# Sequence changes in an antibody Fv against an OmpA-like domain-containing protein

The target is an OmpA-like domain-containing protein with this sequence: MIQVTQGDDLAKVFKIENIYFDFDKSNIRYDASVQLAKILEVMQEYPKMKIDVRSHTDSRGSDSYNMALSDRRVKSTIKWLIANGVSADRLTGRGYGESQLTNHCSNGVDCSKEEHQANRRSEFIIVSME

Starting Fv, with heavy chain (HC) and light chain (LC) each numbered sequentially: VH: QVQLVESGGGLVKPGGSLRLSCVSSGFKEPVPRMSWVRQAPGGGLEWVANIYRVAGFKYYVDSVKGRFTSSRDNTKNSLFLQLNSLRAEDTGIYYCTRVYLTYDNWGQGTLVTVSS VL: DVVLTQSPLSLPVILGQPASISCRSSQSLLDGFQKRYLNWFQQRPGQSPRRLIYKLSERDSGVPERFSGSGSGTDFTLEISRVEAEDVGIYYCMQKEGLRFTFGQGTKVEIK

A model of the two together, with the target as the first chain:
Amino acid sequence: MIQVTQGDDLAKVFKIENIYFDFDKSNIRYDASVQLAKILEVMQEYPKMKIDVRSHTDSRGSDSYNMALSDRRVKSTIKWLIANGVSADRLTGRGYGESQLTNHCSNGVDCSKEEHQANRRSEFIIVSME
Amino acid sequence: QVQLVESGGGLVKPGGSLRLSCVSSGFKEPVPRMSWVRQAPGGGLEWVANIYRVAGFKYYVDSVKGRFTSSRDNTKNSLFLQLNSLRAEDTGIYYCTRVYLTYDNWGQGTLVTVSS
Amino acid sequence: DVVLTQSPLSLPVILGQPASISCRSSQSLLDGFQKRYLNWFQQRPGQSPRRLIYKLSERDSGVPERFSGSGSGTDFTLEISRVEAEDVGIYYCMQKEGLRFTFGQGTKVEIK
């Protein structure tokens, strides 16, 4: 049985794939829409669930640039969910830029495309179930 | 109280086109998610498409991608399915449905026959 | 892709007797997302399908208590504890796999 607990990443709990953006863009691509539709369906199953949407970049680019980019990506993600029926009071979020890397690939470190890709992610953290 | 009424079915030759409509009524608020489901002559049911409320997101079964296009007009409580490049295997009764968790409301269906 | 296989495809029944329909999934629904959405639909002669059971075992509004759903893993069952004449029709299992909905082939229930 799937257990749903405050603090969990909704996407990981329900095995929803990461959403991706084109380079330097924040529009929601079709493939991201497929994954966001799964988020929408889970939030419909748990109608009192509130989530915090988080977006992360890799370390390529300045901190301030990546913070702004990730913040726009969160806003686009939240806008998409609201447009498809999630009440705004169920959604919070902000960009994190490169402040929470998952690996050693900080600025100036020579890393593979795959290692940088691991840092480009969105999270859907459960804030409350009621 | 809630009603879904499909229309636009008919007889067409292979390669032809049809436009199906579904009008909904009795909802207290705009329905966030609608689907098309078809039933083959042998009774089999197949999901065809999901149509989400706004932003134009639509999701189709692989066998109809590129041939079928769905849309909705929330101001008229209407759902549409444009069927292009029709094949014999597209023959069936086409239902529009409301999706709350699963298909909780179905229309009466409209018959599409693709035959030479 | 998940395939649902119903058995039997044709089920002659006797009024007042129990009846059982099986649905088997080609893959275990261990991620819970699809497992939680196994459903049963009833289609009476000349009518559209109607939802009977959702979320494995929850009866829809107006569905008699004689209908029950159960199962786990790959094997699922719809039971009718005492068949009535109005239960004639075709029964479909259905599951959600991501955004896709997959139906079983249907089981035709007829009175002997």

All structures here are modeled, and every effect on binding is a prediction rather than a measurement.

(1) LC F33N replaces a CDR-L1 phenylalanine that rests against target F14 and V42. Carrying this change, the binder is predicted to attach about as firmly as the starting design, which remains the parent (the best design so far). N33 lies against target V13, and LC K35 reaches target E45, while HC Y100 leaves target Q44 and LC Y37 loses its hydrogen bond to E45. These gains and losses may roughly cancel.

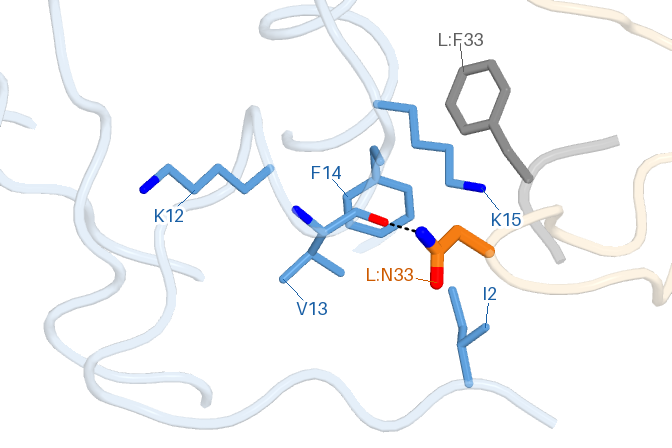
LC F33N near target V13, F14 and K15, with the old binder overlaid on the new pose (old side chain gray, new side chain orange, target residues blue). Dashes in these pictures mark polar contacts in a single prediction; the text follows the consensus of the predictions, so the two can differ.

(2) HC Y100R/LC Y37L removes two tyrosines: the first, in CDR-H3, contacts target Q44, and the second, in CDR-L1, hydrogen-bonds to target E45. In the model, this mutant seems to bind more strongly than the parent, and it takes the parent's place. R100 only grazes Q44, as L37 does E45, so the contacts do not explain the gain. Neither change can be credited separately.

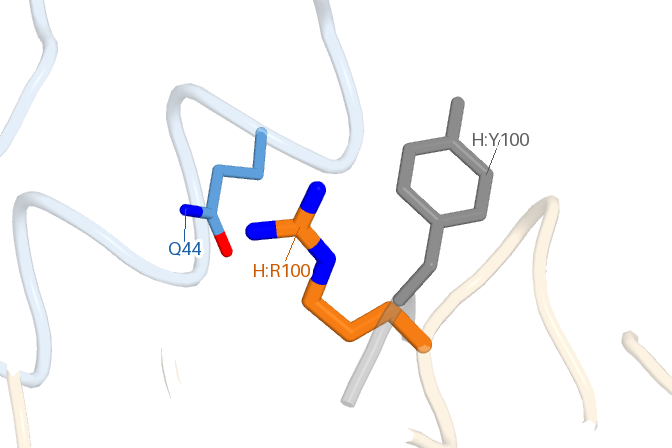
HC Y100R beside target Q44.

(3) LC G32T/F33Y alters adjacent CDR-L1 residues. In the parent, G32 brushes target M1 and I2, and F33 now has only marginal contact with target F14 and V42. Of the two designs, neither is predicted to be the better binder, and the parent stays. T32 finds no steady partner, while Y33 settles against target V4 and F14. Tyrosine probably preserves the aromatic character of the site without adding a net benefit in this pair.

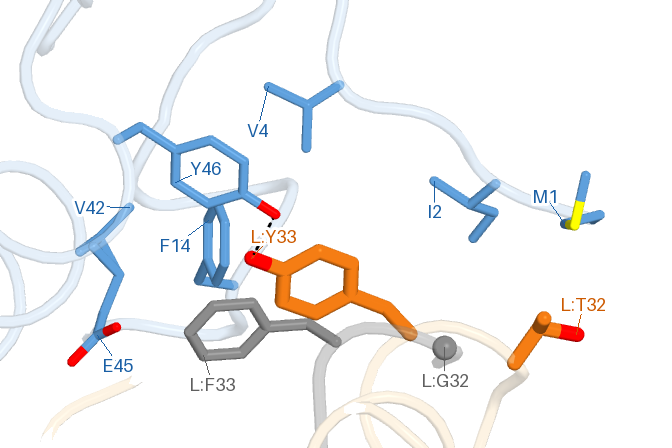
LC G32T/F33Y with target M1, I2, V4, F14 and V42.

(4) HC V31S changes a CDR-H1 valine that has no consistent contact with the target. As modeled, it appears to enhance binding, and the mutant becomes the parent. S31 also lacks a steady contact, but neighboring HC P32 now rests on target Q44, and HC R100 hydrogen-bonds to the same residue. HC V54 loses its packing against target N84. The benefit is probably indirect, with the small polar serine perhaps letting the loops settle around Q44.

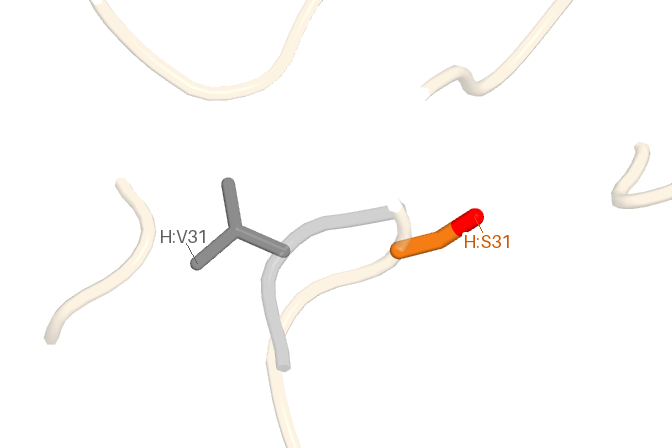
HC V31S, with no target residue close enough to be drawn.

(5) HC R100E/L101A reverses the charge of the CDR-H3 residue that hydrogen-bonds to target Q44 and shortens a leucine lying against target E45 and P47. Incorporating both changes is expected to leave affinity about the same, so neither is kept. E100 only skims Q44 and E45, A101 still contacts E45, and HC V54 regains its packing on target N84. Either the Q44 hydrogen bond and the leucine's bulk contribute little, or the recovered contact compensates.

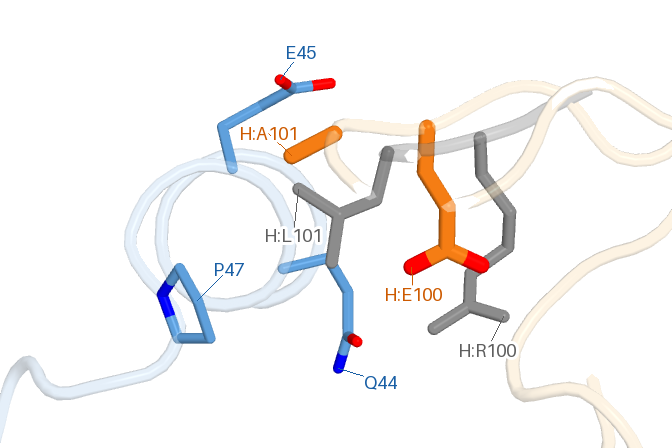
HC R100E/L101A with target Q44, E45 and P47.

(6) HC F57I/LC F33Y changes two phenylalanines. HC F57, in CDR-H2, sits among target Y30, S33, V34, A37 and W80. In the current parent, LC F33 contacts a broad, mostly hydrophobic patch of target V4, L10, V13, F14, Y46, M49, I126 and M129. The prediction for this mutant is greatly weakened binding, and it is discarded. No reliable pose emerges, so new contacts cannot be assigned. LC F33Y is tolerated in mutant 3, which casts suspicion on HC F57I, but LC F33 is much less engaged in that earlier parent, and either change could contribute here.

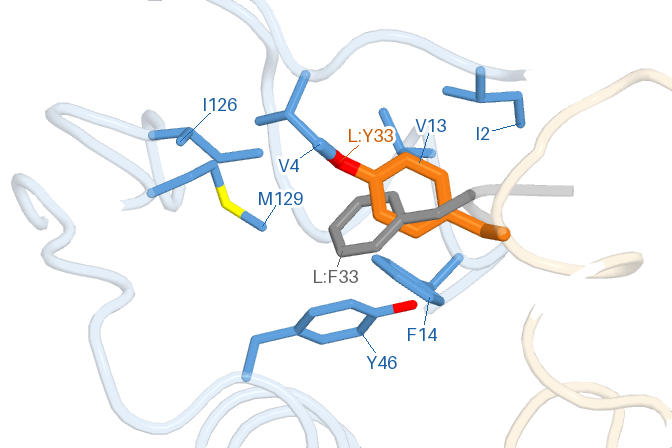
LC F33Y with target V13, F14, Y46, I126 and M129.

(7) HC F57V, on its own, puts a small branched side chain in place of the ring that contacts target Y30, S33, V34, A37 and W80. With this change, the binder is expected to attach far less firmly, and the parent is retained. The model cannot place the mutant on the target with confidence. Valine is hydrophobic, but it probably lacks the reach and flat surface needed to cover this patch of helical residues.

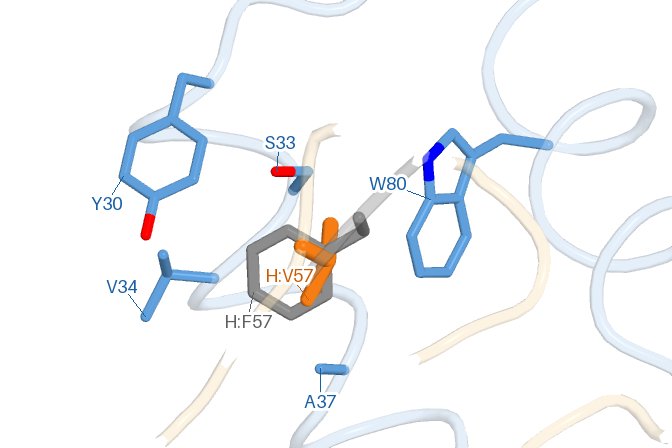
HC F57V with target Y30, S33, V34, A37 and W80.

(8) HC F57Y keeps the ring that lies against those same target residues and adds a hydroxyl. The model suggests that this mutant binds much less strongly than the parent, which stays. Its binding mode is uncertain. The site may have no room for the hydroxyl, or may bury it without a hydrogen-bond partner. Together with the valine result, this suggests a close fit to phenylalanine, for which neither hydrophobicity nor aromaticity alone is enough.

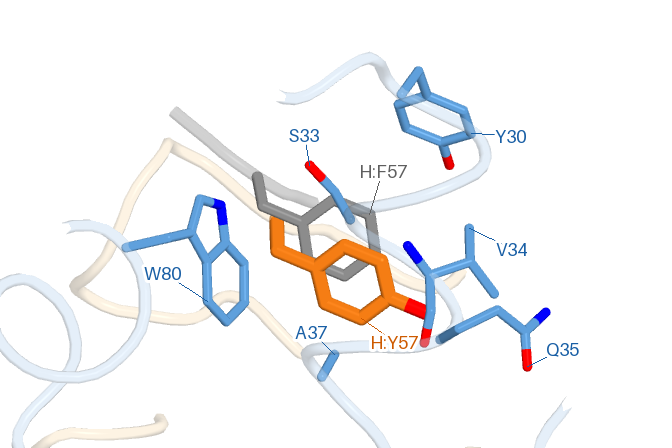
HC F57Y overlaid on the parent's pose, with target Y30, S33, V34, Q35, A37 and W80.

(9) LC K96Y replaces a CDR-L3 lysine that lies along target E41 and forms a salt bridge with it. Of the parent and this mutant, the better predicted binder is the parent, by a wide margin. The mutant yields no dependable pose and is dropped. Tyrosine cannot supply the positive charge that complements E41, and its ring may also crowd the site.

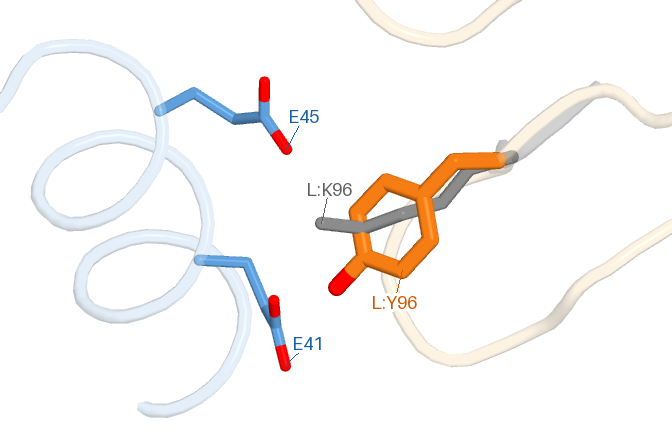
LC K96Y overlaid on the parent's pose, with target E41 and E45.

(10) HC K58R/LC G32L changes a CDR-H2 lysine that makes a backbone hydrogen bond to target Y30, along with a glycine that lightly touches target V13 and F14. The modeled pair appears to leave binding essentially unaffected and is not carried forward. R58 keeps the bond to Y30, L32 just reaches target I2, and HC V54 picks up packing on target N84. A backbone bond can plausibly survive a conservative side-chain swap, and LC position 32 seems peripheral with glycine, threonine or leucine.

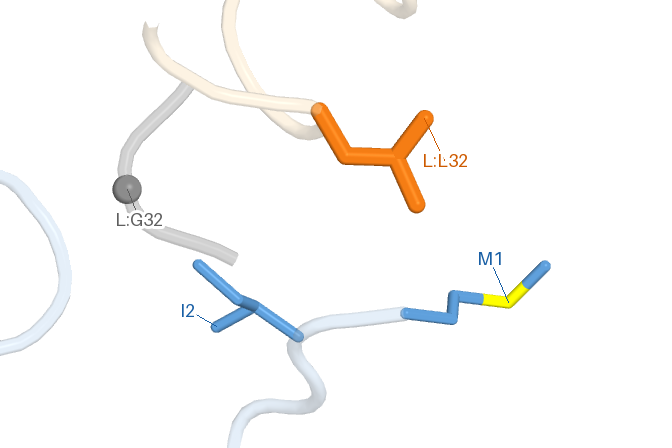
LC G32L with target M1 and I2, the old binder overlaid on the new pose.

(11) HC Y52K/Y59L replaces two CDR-H2 tyrosines. Y52 rests on target A37 and L40 and hydrogen-bonds to target E41, while Y59 contacts target V34. Incorporating these changes is predicted to reduce affinity sharply, and the parent stands. No trustworthy model of the complex results. Although lysine could in principle pair with E41, losing both rings probably strips packing from this target helix. The share of each change is unknown.

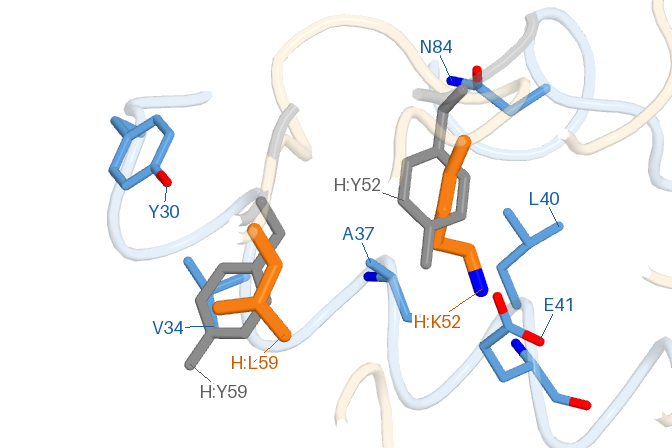
HC Y52K/Y59L overlaid on the parent's pose, with target V34, A37, L40 and E41.

(12) HC L101R introduces a long, charged side chain where leucine meets target E45 and P47. The computed verdict is weaker binding than the parent's, so the change is rejected. R101 makes only glancing contact with target Q44, E45 and P47, forming no salt bridge, and HC R100 loses its hydrogen bond to Q44. Mutant 5 gives up both the leucine and that bond at no evident cost, so arginine's size, or its charge next to R100, is the likelier problem.

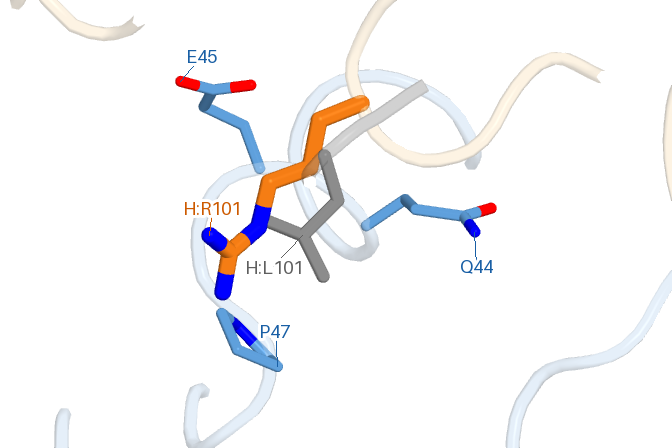
HC L101R with target Q44, E45 and P47.

(13) HC V54S changes a CDR-H2 valine that contacts target A83 and makes a backbone hydrogen bond to target N84. Carrying serine here, the binder is predicted to attach more firmly, and this mutant becomes the parent. S54 keeps the backbone bond but gives up the A83 contact, while LC F33 gains a contact with target T5. A small polar residue may suit this loop position better, though the local contacts alone do not account for the gain.

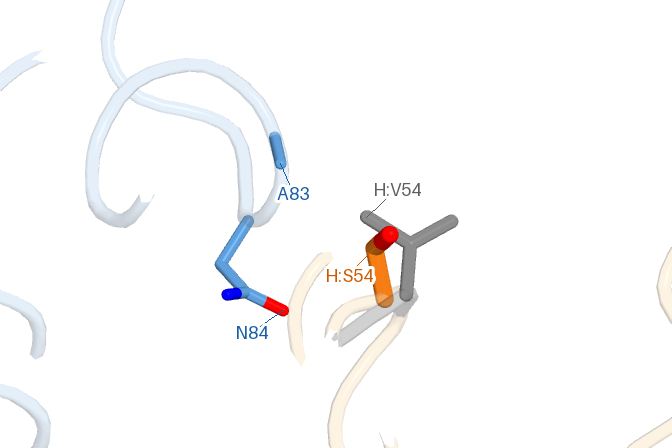
HC V54S with target A83 and N84.

(14) HC R53L replaces a CDR-H2 arginine that hydrogen-bonds to the backbone of target A83 and engages target N84 through packing and a backbone hydrogen bond. By prediction, the mutant seems to bind about as strongly as the parent, which is kept. L53 retains only the packing on N84. LC R36 gains a salt bridge with target E45, whereas LC D31 loses its contacts with target F14 and Y46, and LC F33 leaves target T5. The new salt bridge may offset these losses.

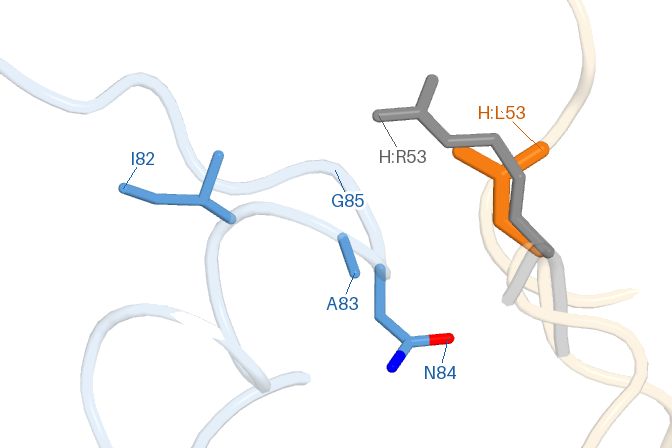
HC R53L with target I82, A83, N84 and G85.

The best design overall is mutant 13, which carries HC V31S/V54S/Y100R and LC Y37L. It is predicted to bind far better than the starting design, and its interface is modeled with confidence.

Final sequence: VH: QVQLVESGGGLVKPGGSLRLSCVSSGFKEPSPRMSWVRQAPGGGLEWVANIYRSAGFKYYVDSVKGRFTSSRDNTKNSLFLQLNSLRAEDTGIYYCTRVRLTYDNWGQGTLVTVSS VL: DVVLTQSPLSLPVILGQPASISCRSSQSLLDGFQKRLLNWFQQRPGQSPRRLIYKLSERDSGVPERFSGSGSGTDFTLEISRVEAEDVGIYYCMQKEGLRFTFGQGTKVEIK

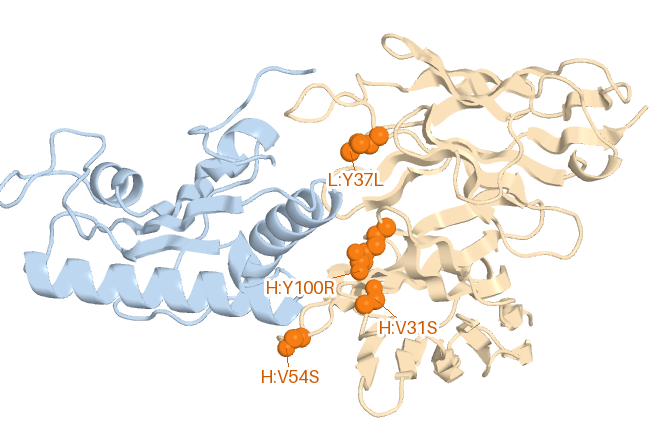
The whole final complex, with the target pale blue, the binder pale orange and the side chains that differ from the start as orange spheres.

Against this target, the predictions favor aromatic packing on the helical surface around Y30, V34, A37 and W80, combined with charged and polar partners for E41. HC position 57 calls for phenylalanine, since valine and tyrosine each cause a large predicted loss. Target E41 is held by salt bridges from LC K96 and HC R33 and a hydrogen bond from HC Y52. The lysine is best kept, as are HC Y52 and Y59, although those tyrosines are tested only together and R33 is never varied. In the final model, LC K55 also pairs with target E45, and LC F33 covers the hydrophobic patch around target F14 and Y46, though a need for phenylalanine there is not established.

Elsewhere, the predictions favor small polar serines at HC 31 and 54, and arginine at HC 100 together with leucine at LC 37. HC 53, HC 58 and LC 32 tolerate the changes tried. What the predictions argue against is altering the HC F57 ring, replacing the charge of LC K96 with an aromatic residue, removing HC Y52 and Y59 together, or placing arginine at HC 101 beside R100.